# Substitutions in a minibinder against a DUF2383 domain-containing protein

A lone arginine stands among the alanines, methionines and scattered polar residues of a mostly helical site on the target, a bacterial DUF2383 domain-containing protein. The binder was a 63-residue miniprotein. All structures and effects on binding described here were computed, and none was measured in a laboratory.

Target sequence: MATTVGTGDDLATLVKNFILLERDAIAAYDACIERLDAPHRKDKVSEFRADHARHLDELISLAGRVGAEAPAEGDMKQMLTTGKVAMADLVGGDGAILKAMSTNESDTVTAYERGAGNAAIPAEHRGLFERAHADEVRHKSWMESEAQAA

Starting binder sequence: QSVFEKAIDDLDGIEIKSGAQRFFYFLIFADKAKALIKQGASEEEVERARKEYIAAVREIQAQ

In silico complex, binder last:
Amino acid sequence: MATTVGTGDDLATLVKNFILLERDAIAAYDACIERLDAPHRKDKVSEFRADHARHLDELISLAGRVGAEAPAEGDMKQMLTTGKVAMADLVGGDGAILKAMSTNESDTVTAYERGAGNAAIPAEHRGLFERAHADEVRHKSWMESEAQAA
Amino acid sequence: QSVFEKAIDDLDGIEIKSGAQRFFYFLIFADKAKALIKQGASEEEVERARKEYIAAVREIQAQ
């Protein structure tokens, strides 16, 4: 089921939740890169991670302009620091890893689609959400295609 | 359908705040399932582990 990020009518809360979304996305990308076997897949997913880092920087800047909280850590930080996410390698696992990422990337696509269409976002800031949405559609498309090839 | 694909489908059916959190829930289960299989667990035992884990995730998300 889809995320709730991008919903609601409070600008500060929206921006805060997008920052948390991107911090958790970057953590997921790091876990994905560590587990992928093929170098070309690691490289491509690393390029997508850089897009998420740029989105995060833009969102933090936006938070400052609108008085929103910019959390320093995502929701998944505690799970990573307590060792809940194991470093085990999945045999023949690039396909399953990419499938899991592509399925869950649908949530990020949905969040930014909602953000781009959310009336609470001032018009001068809507472009950030439109560009991030386009990036996430491109990320999801590549992951779906590559998971099938794996 | 593999136990990993079943877990992906199960997690898609839970309301989770973000895809990243959903992905991390998957990784936790995948590691547990791989360990069980390596130890010789039966398909029934792995399926039980999947169901128990998914129930735990639902409980966490229901808070």

In the starting model, the binder's second helix lay across the site, while its first helix and the connecting loop made further contacts. Each variant was built on the current lead, initially the starting design, and compared with it. Below, target residues are marked as such, and all others belong to the binder.

## 1. I16V

Swapped into the current lead, I16V left predicted binding about the same. In the loop, I16 had only brushed target A2 and T3, and the shorter valine made similarly faint contacts, extending to target T4 and D107. The missing methyl group apparently mattered little, and isoleucine was retained.

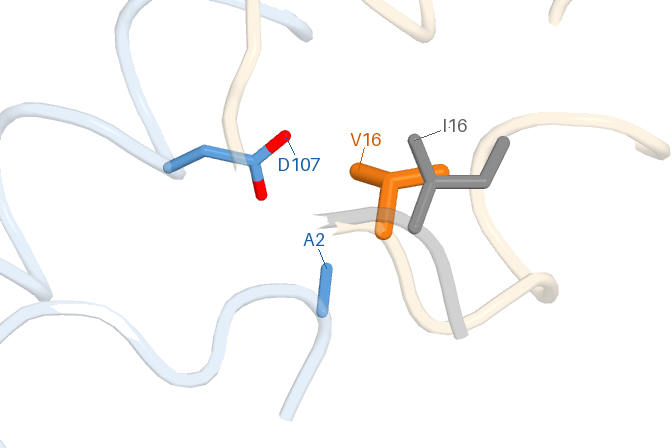
I16V near target A2 and D107, with the old side chain in gray, the new one in orange and target residues in blue. Here and below, any dashes link polar atoms that lie close in one sampled model; the text counts only contacts that most of the models share.

## 2. F26G

The F26G variant was a weaker predicted binder than the current lead. F26, in the second helix, had rested against target A100, whereas the glycine variant could not be placed reliably. Glycine both removes a nonpolar surface and makes a helix more flexible, and either effect could have contributed. F26 was kept.

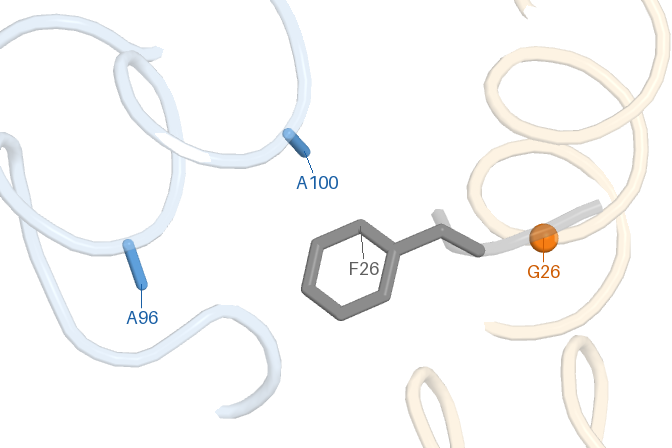
F26G beside target A96 and A100.

## 3. E15P

With E15P, the binder was expected to bind about as strongly as the current lead. Loop residue E15 had grazed target M1 and T4, and proline grazed only M1. Elsewhere, F26 gained contact with target A96, while K17 lost its backbone hydrogen bond to target T3. These changes may have offset each other, and the lead was unchanged.

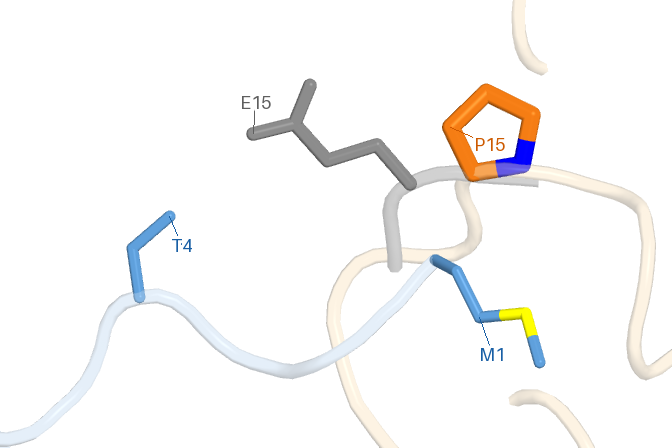
E15P with target M1 and T4.

## 4. A30R

A30R produced a looser predicted binder than the current lead. A30, in the second helix, had sat against target L90, and arginine left the binding mode uncertain. A long, charged side chain was probably a poor match for this nonpolar contact, particularly with the like charge of target R35 nearby. The substitution was discarded.

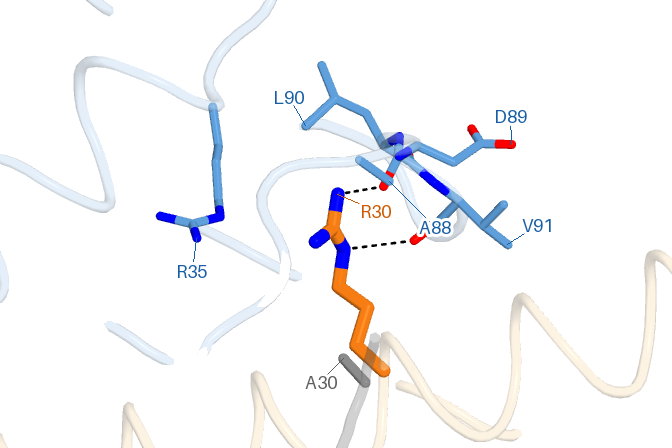
A30R among target R35, A88, D89, L90 and V91.

## 5. S2N+K17P+A30F

In the computational screen, S2N+K17P+A30F was predicted to strengthen binding greatly, and it became the current lead. Position 2, near the binder's N terminus, made no persistent target contact before or after. In the loop, K17 had formed a backbone hydrogen bond to target T3 and a salt bridge with target D75, whereas proline merely brushed T3. Position 30 exchanged alanine's contact with target L90 for phenylalanine's contacts with target R35, G93 and I97.

The binder also shifted on the target. F4 gained contact with target A96, and F26 with target A96 and I97. D12 lost its backbone hydrogen bond to target M1, and R22 lost its salt bridge with target D107. An aromatic ring can cover nonpolar surface and lie along an arginine side chain, so the gain may reflect packing that outweighed the lost polar bonds. No variant isolated any of these substitutions, however.

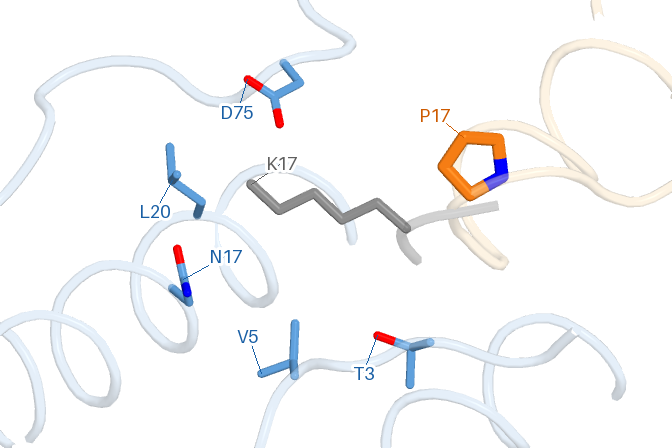
K17P with target T3, V5, N17, L20 and D75.

## 6. E15D+L27E+D31F

The variant E15D+L27E+D31F was judged strongly destabilizing for the modelled complex and was dropped. In the lead, loop residue E15 contacted target M1. From the second helix, L27 lay against target R35 and D31 formed a salt bridge with it. The variant had no dependable placement. Exchanging the nonpolar and acidic roles around that arginine may have disrupted both interactions, although the individual effects were unresolved.

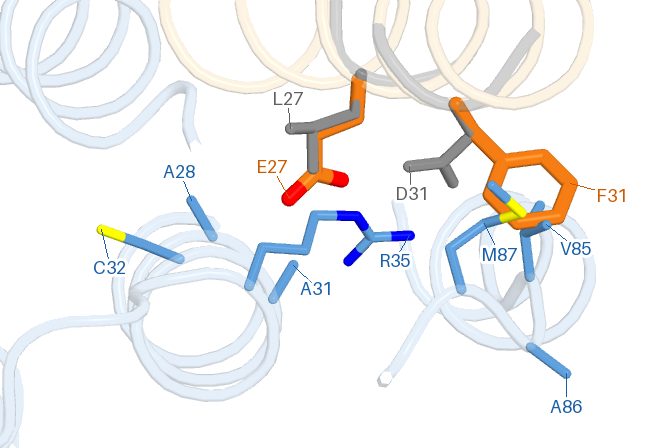
D31F and L27E, laid onto the earlier design's pose, near target A28, A31, C32, R35 and V85.

## 7. G19K+Q21L+F23V

Introduced into the current lead, G19K+Q21L+F23V severely impaired predicted binding. At the start of the second helix, the G19 backbone had hydrogen-bonded to target D107, Q21 had touched target M76, and F23 had nestled among target A28, C32, A100 and M101. No credible complex emerged for the variant, which was rejected. Valine could have underfilled the F23 pocket and lysine could have crowded the backbone contact, but Q21L might equally have been responsible.

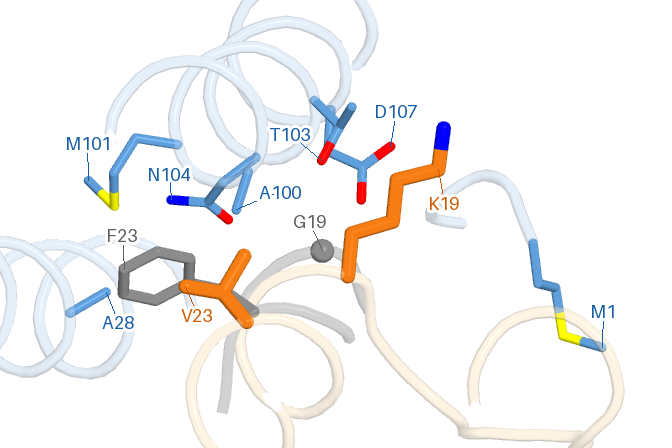
F23V and G19K with target A28, A100, M101, N104 and D107.

## 8. R22T+A35I+K38F

Set against the current lead, R22T+A35I+K38F was a far weaker predicted binder and was not kept. Along the second helix, R22 and A35 had only grazed target T103 and L90, respectively, while K38 had formed a salt bridge with target D89. The variant's position was uncertain. Phenylalanine cannot supply that charge pair, and the β-branched threonine and isoleucine may also have suited the helix less well.

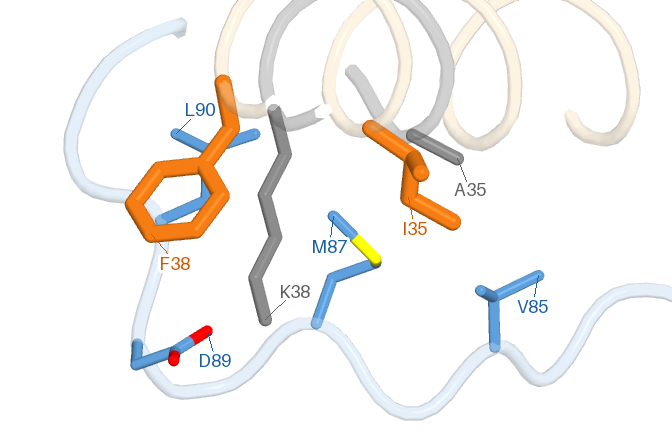
K38F and A35I, laid onto the earlier design's pose, near target V85, M87, D89 and L90.

## 9. Q21L

Carrying Q21L alone, the binder was computed to bind much more weakly than the current lead. Glutamine had lain against target M76, and leucine reached both target M76 and M79. The contacts did not explain the loss, since leucine would ordinarily suit methionine neighbours. Q21 was retained. This substitution may by itself have accounted for much of the loss in variant 7.

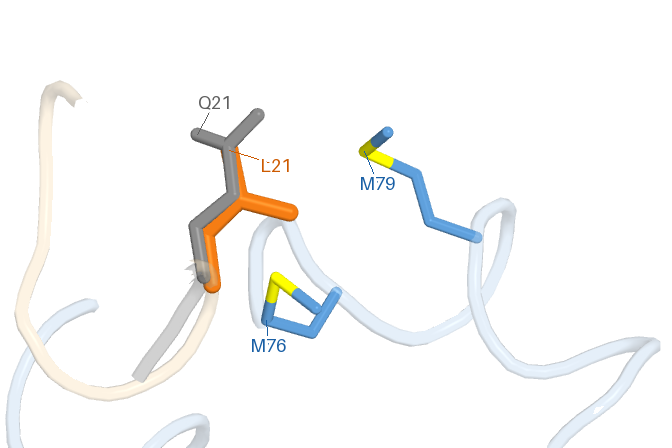
Q21L beside target M76 and M79.

## 10. F4N+R22K+A35K

F4N+R22K+A35K gave a far looser predicted binder than the current lead, which stayed in place. F4, in the first helix, had covered target A96, while R22 and A35 had only marginal contacts with target T103 and L90. The variant could not be positioned with confidence. Asparagine would offer less nonpolar surface, and lysine at position 35 would bring a charge near a leucine, but neither explanation was tested separately.

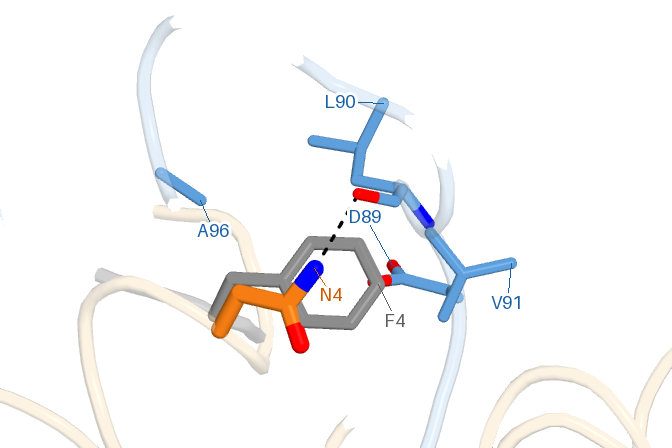
F4N with target D89, L90, V91 and A96.

## 11. G19R+F23Y+K38N

G19R+F23Y+K38N was predicted to weaken binding greatly and was discarded. It altered the residues that hydrogen-bonded to target D107, filled the pocket around target C32 and M101, and paired with target D89, respectively. No reliable binding mode remained. A tyrosine hydroxyl may be hard to bury in a nonpolar pocket, arginine is far bulkier than glycine, and asparagine lacks lysine's charge. Any of these could have contributed.

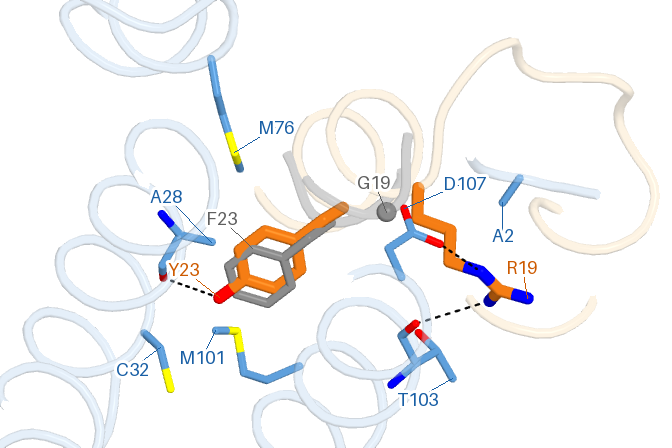
F23Y and G19R with target A28, C32, M101, T103 and D107.

## 12. I28E

The substitution I28E was strongly stabilizing for predicted binding, and this variant became the current lead. I28, in the second helix, had scarcely reached target M79, and glutamate made no lasting target contact. The neighbouring L27 gained contact with target A31. A polar side chain with good helix propensity may have suited this peripheral position and helped the helix settle, although the contacts did not account for so large a gain.

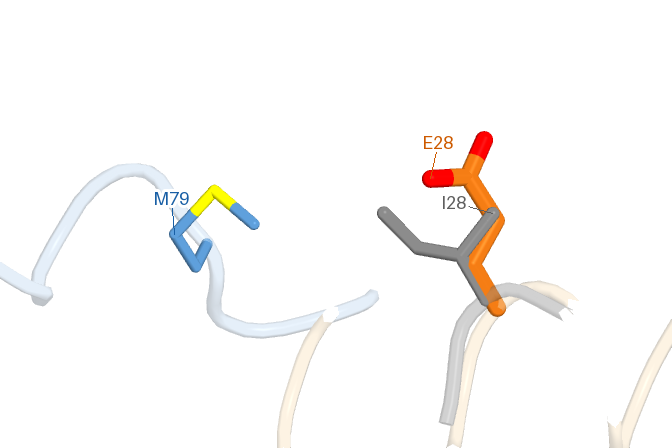
I28E near target M79.

## 13. E15P

Placed in the new lead, E15P did not appreciably alter predicted binding. Neither glutamate nor proline held a consistent target contact from this loop position. As in variant 3, the loop appeared to tolerate proline without benefiting from it, and the lead was unchanged.

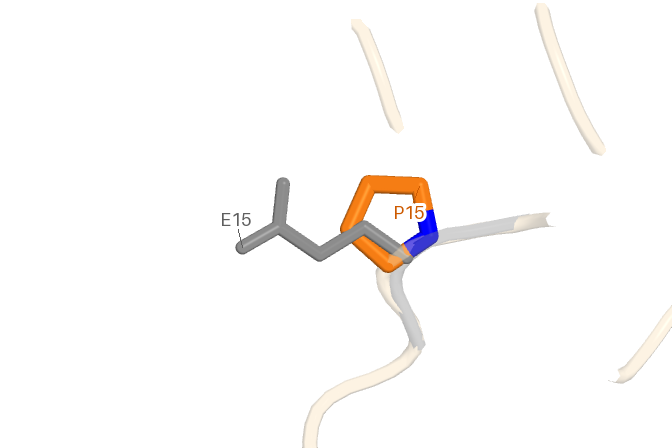
E15P, with no target residue close enough to be drawn.

## 14. L27W+F30L+K34M

Relative to the current lead, L27W+F30L+K34M was a much weaker binder in the predictions and was rejected. Along the second helix, L27 had contacted target A31 and R35, and F30 had contacted target R35, G93 and I97. K34 had lain against target L90 and hydrogen-bonded to the backbone of target L90 and G92. The variant's placement was unresolved. Tryptophan may have been too large and leucine too small, while methionine lacks the amino group that donated those hydrogen bonds.

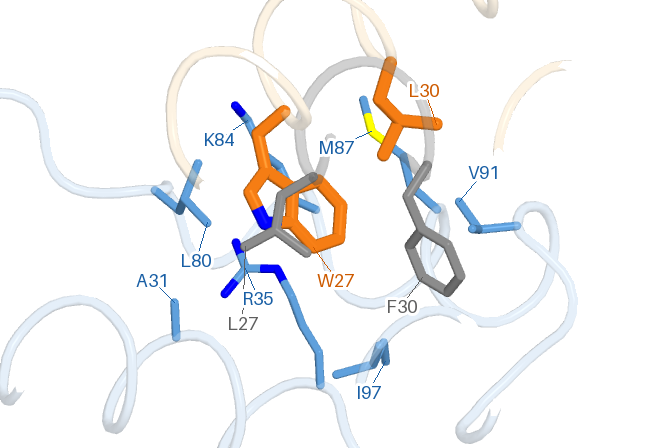
L27W and F30L among target A31, R35, M87, V91 and I97.

## 15. F4I+I8L+E28H

With F4I+I8L+E28H, the binder was expected to bind far more weakly than the current lead, which was retained. In the first helix, position 4 went from firm to faint contact with target A96. Position 8 lost that alanine while still touching target K99 and A100. H28, unlike glutamate, lay against target M79 and hydrogen-bonded to its backbone. Poorer coverage of target A96 or the loss of E28 may have outweighed these new interactions.

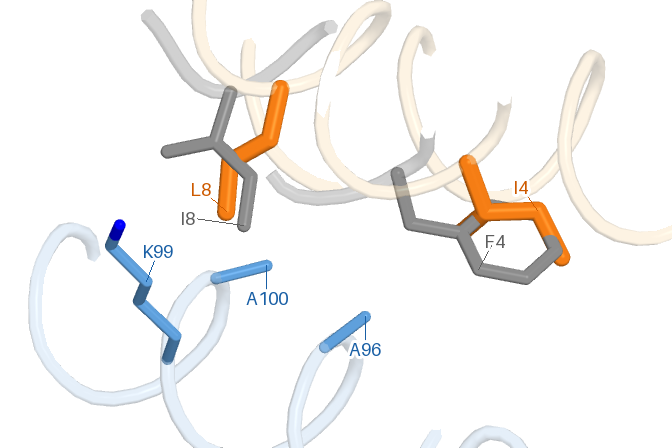
I8L and F4I with target A96, K99 and A100.

## 16. S18Q+F24H+A35S

S18Q+F24H+A35S yielded a looser modelled binder than the current lead and was not adopted. In the loop, position 18 traded a faint contact with target D107 for a hydrogen bond to target D75. F24, in the second helix, had spanned target A27, A28, A31, M76, M79 and L80. Histidine kept only M79 and L80, adding a hydrogen bond to the M79 backbone.

Position 35 had brushed target M87 and L90 and now brushed only L90, while L27 lost contact with target A31. The new hydrogen bonds probably failed to compensate for the reduced nonpolar packing.

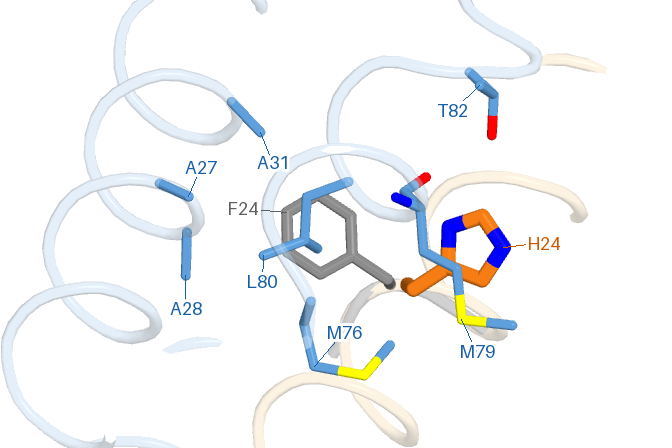
F24H among target A27, A28, A31, M76, M79 and L80.

## 17. A20I

In the screen, A20I was predicted to weaken binding. A20, early in the second helix, had sat against target D24 with a backbone hydrogen bond to target N104. Isoleucine kept both and added packing with target M76 and N104. Farther along, however, F24 and L27 lost contact with target A31, and K34 lost its hydrogen bond to the target L90 backbone. The larger side chain may have wedged the helix away from the surface, and alanine was retained.

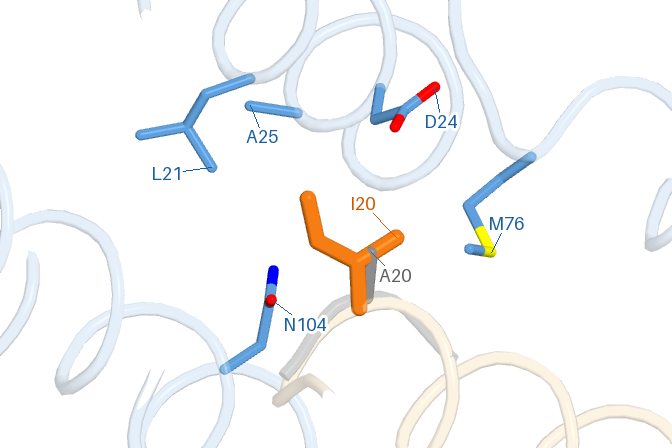
A20I with target L21, D24, A25, M76 and N104.

## 18. I8V+D12N+E15P

The variant I8V+D12N+E15P was stabilizing for the computed complex and became the current lead. In the first helix, V8 preserved isoleucine's contacts with target A96, K99 and A100, and N12 grazed target T103 as aspartate had. In the loop, P15 newly brushed target M1. Elsewhere, E5 gained contact with target A96 as F4 lost its firm contact there, D9 formed a salt bridge with target K99, and K38 came against target M87.

The first helix may have seated more favorably. Since E15P alone had been neutral, the gain probably required I8V, D12N or both.

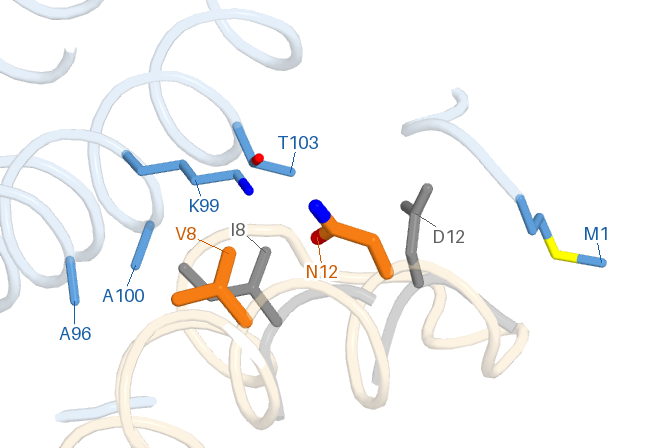
I8V and D12N with target M1, A96, K99, A100 and T103.

## 19. F4E+F24A+F26S

Swapped into the current lead, F4E+F24A+F26S greatly impaired predicted binding and was discarded. F4 now only skimmed target G93 and A96, but F24 covered target A27, A28, A31, M76 and M79, and F26 covered target A96, I97 and A100. Without these rings, no trustworthy complex was obtained. Lost nonpolar surface was the likely cause, consistent with variants 2 and 16.

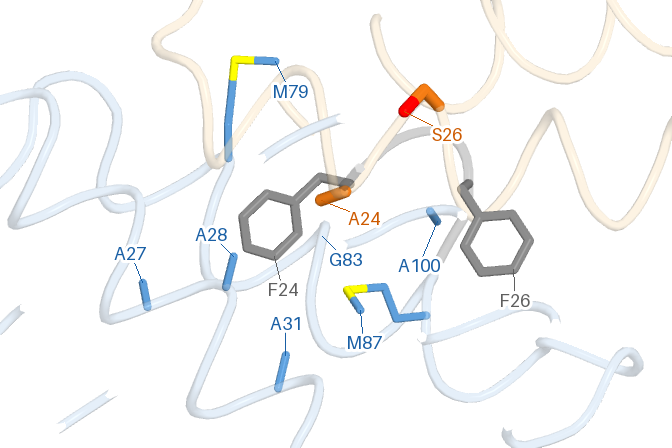
F24A and F26S with target A27, A28, A31, M79 and A100.

## The best design

Variant 18 was the best overall, carrying S2N+I8V+D12N+E15P+K17P+I28E+A30F relative to the start. It was predicted to bind far better than the starting design, and its interface was modelled with confidence.

Final binder sequence: QNVFEKAVDDLNGIPIPSGAQRFFYFLEFFDKAKALIKQGASEEEVERARKEYIAAVREIQAQ

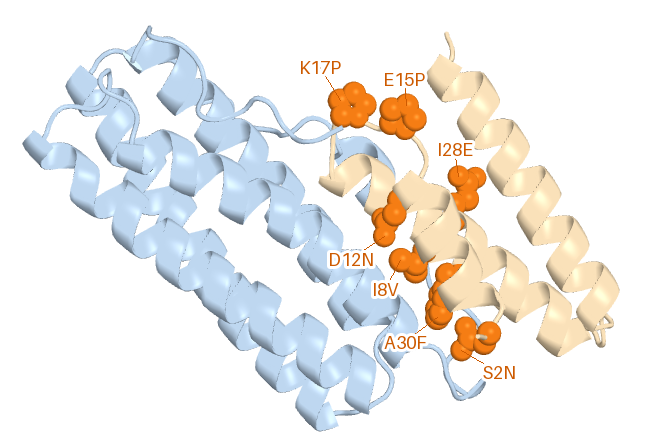
The final complex, with the target in pale blue, the binder in pale orange and side chains that differ from the start as orange spheres.

## What the predictions favor

The predictions favored an aromatic and aliphatic face on the binder's second helix. F23 filled the pocket formed by target A28, C32, I97, A100 and M101. F24 covered the alanines beside target M76 and M79, F26 covered target A96 to A100, and L27 and F30 flanked target R35. In the first helix, V8 supplied a compact nonpolar contact.

Charged residues bordered this face, with D9 paired to target K99, D31 to target R35 and K38 to target D89, while K34 hydrogen-bonded to the target backbone. Small residues at positions 19 and 20 allowed backbone hydrogen bonds to target D107 and N104. Glutamine was preferred over leucine at position 21, and glutamate over isoleucine at position 28. The loop tolerated proline at position 15 and valine at position 16.

The predictions disfavored shrinking the central rings or making them polar, enlarging A20, placing arginine at position 30 and removing the bordering charge pairs. Much of this evidence came from combined substitutions, so it applies more firmly to the pattern than to each residue. Added local contacts were also an unreliable guide, since Q21L and A20I both gained them yet weakened predicted binding.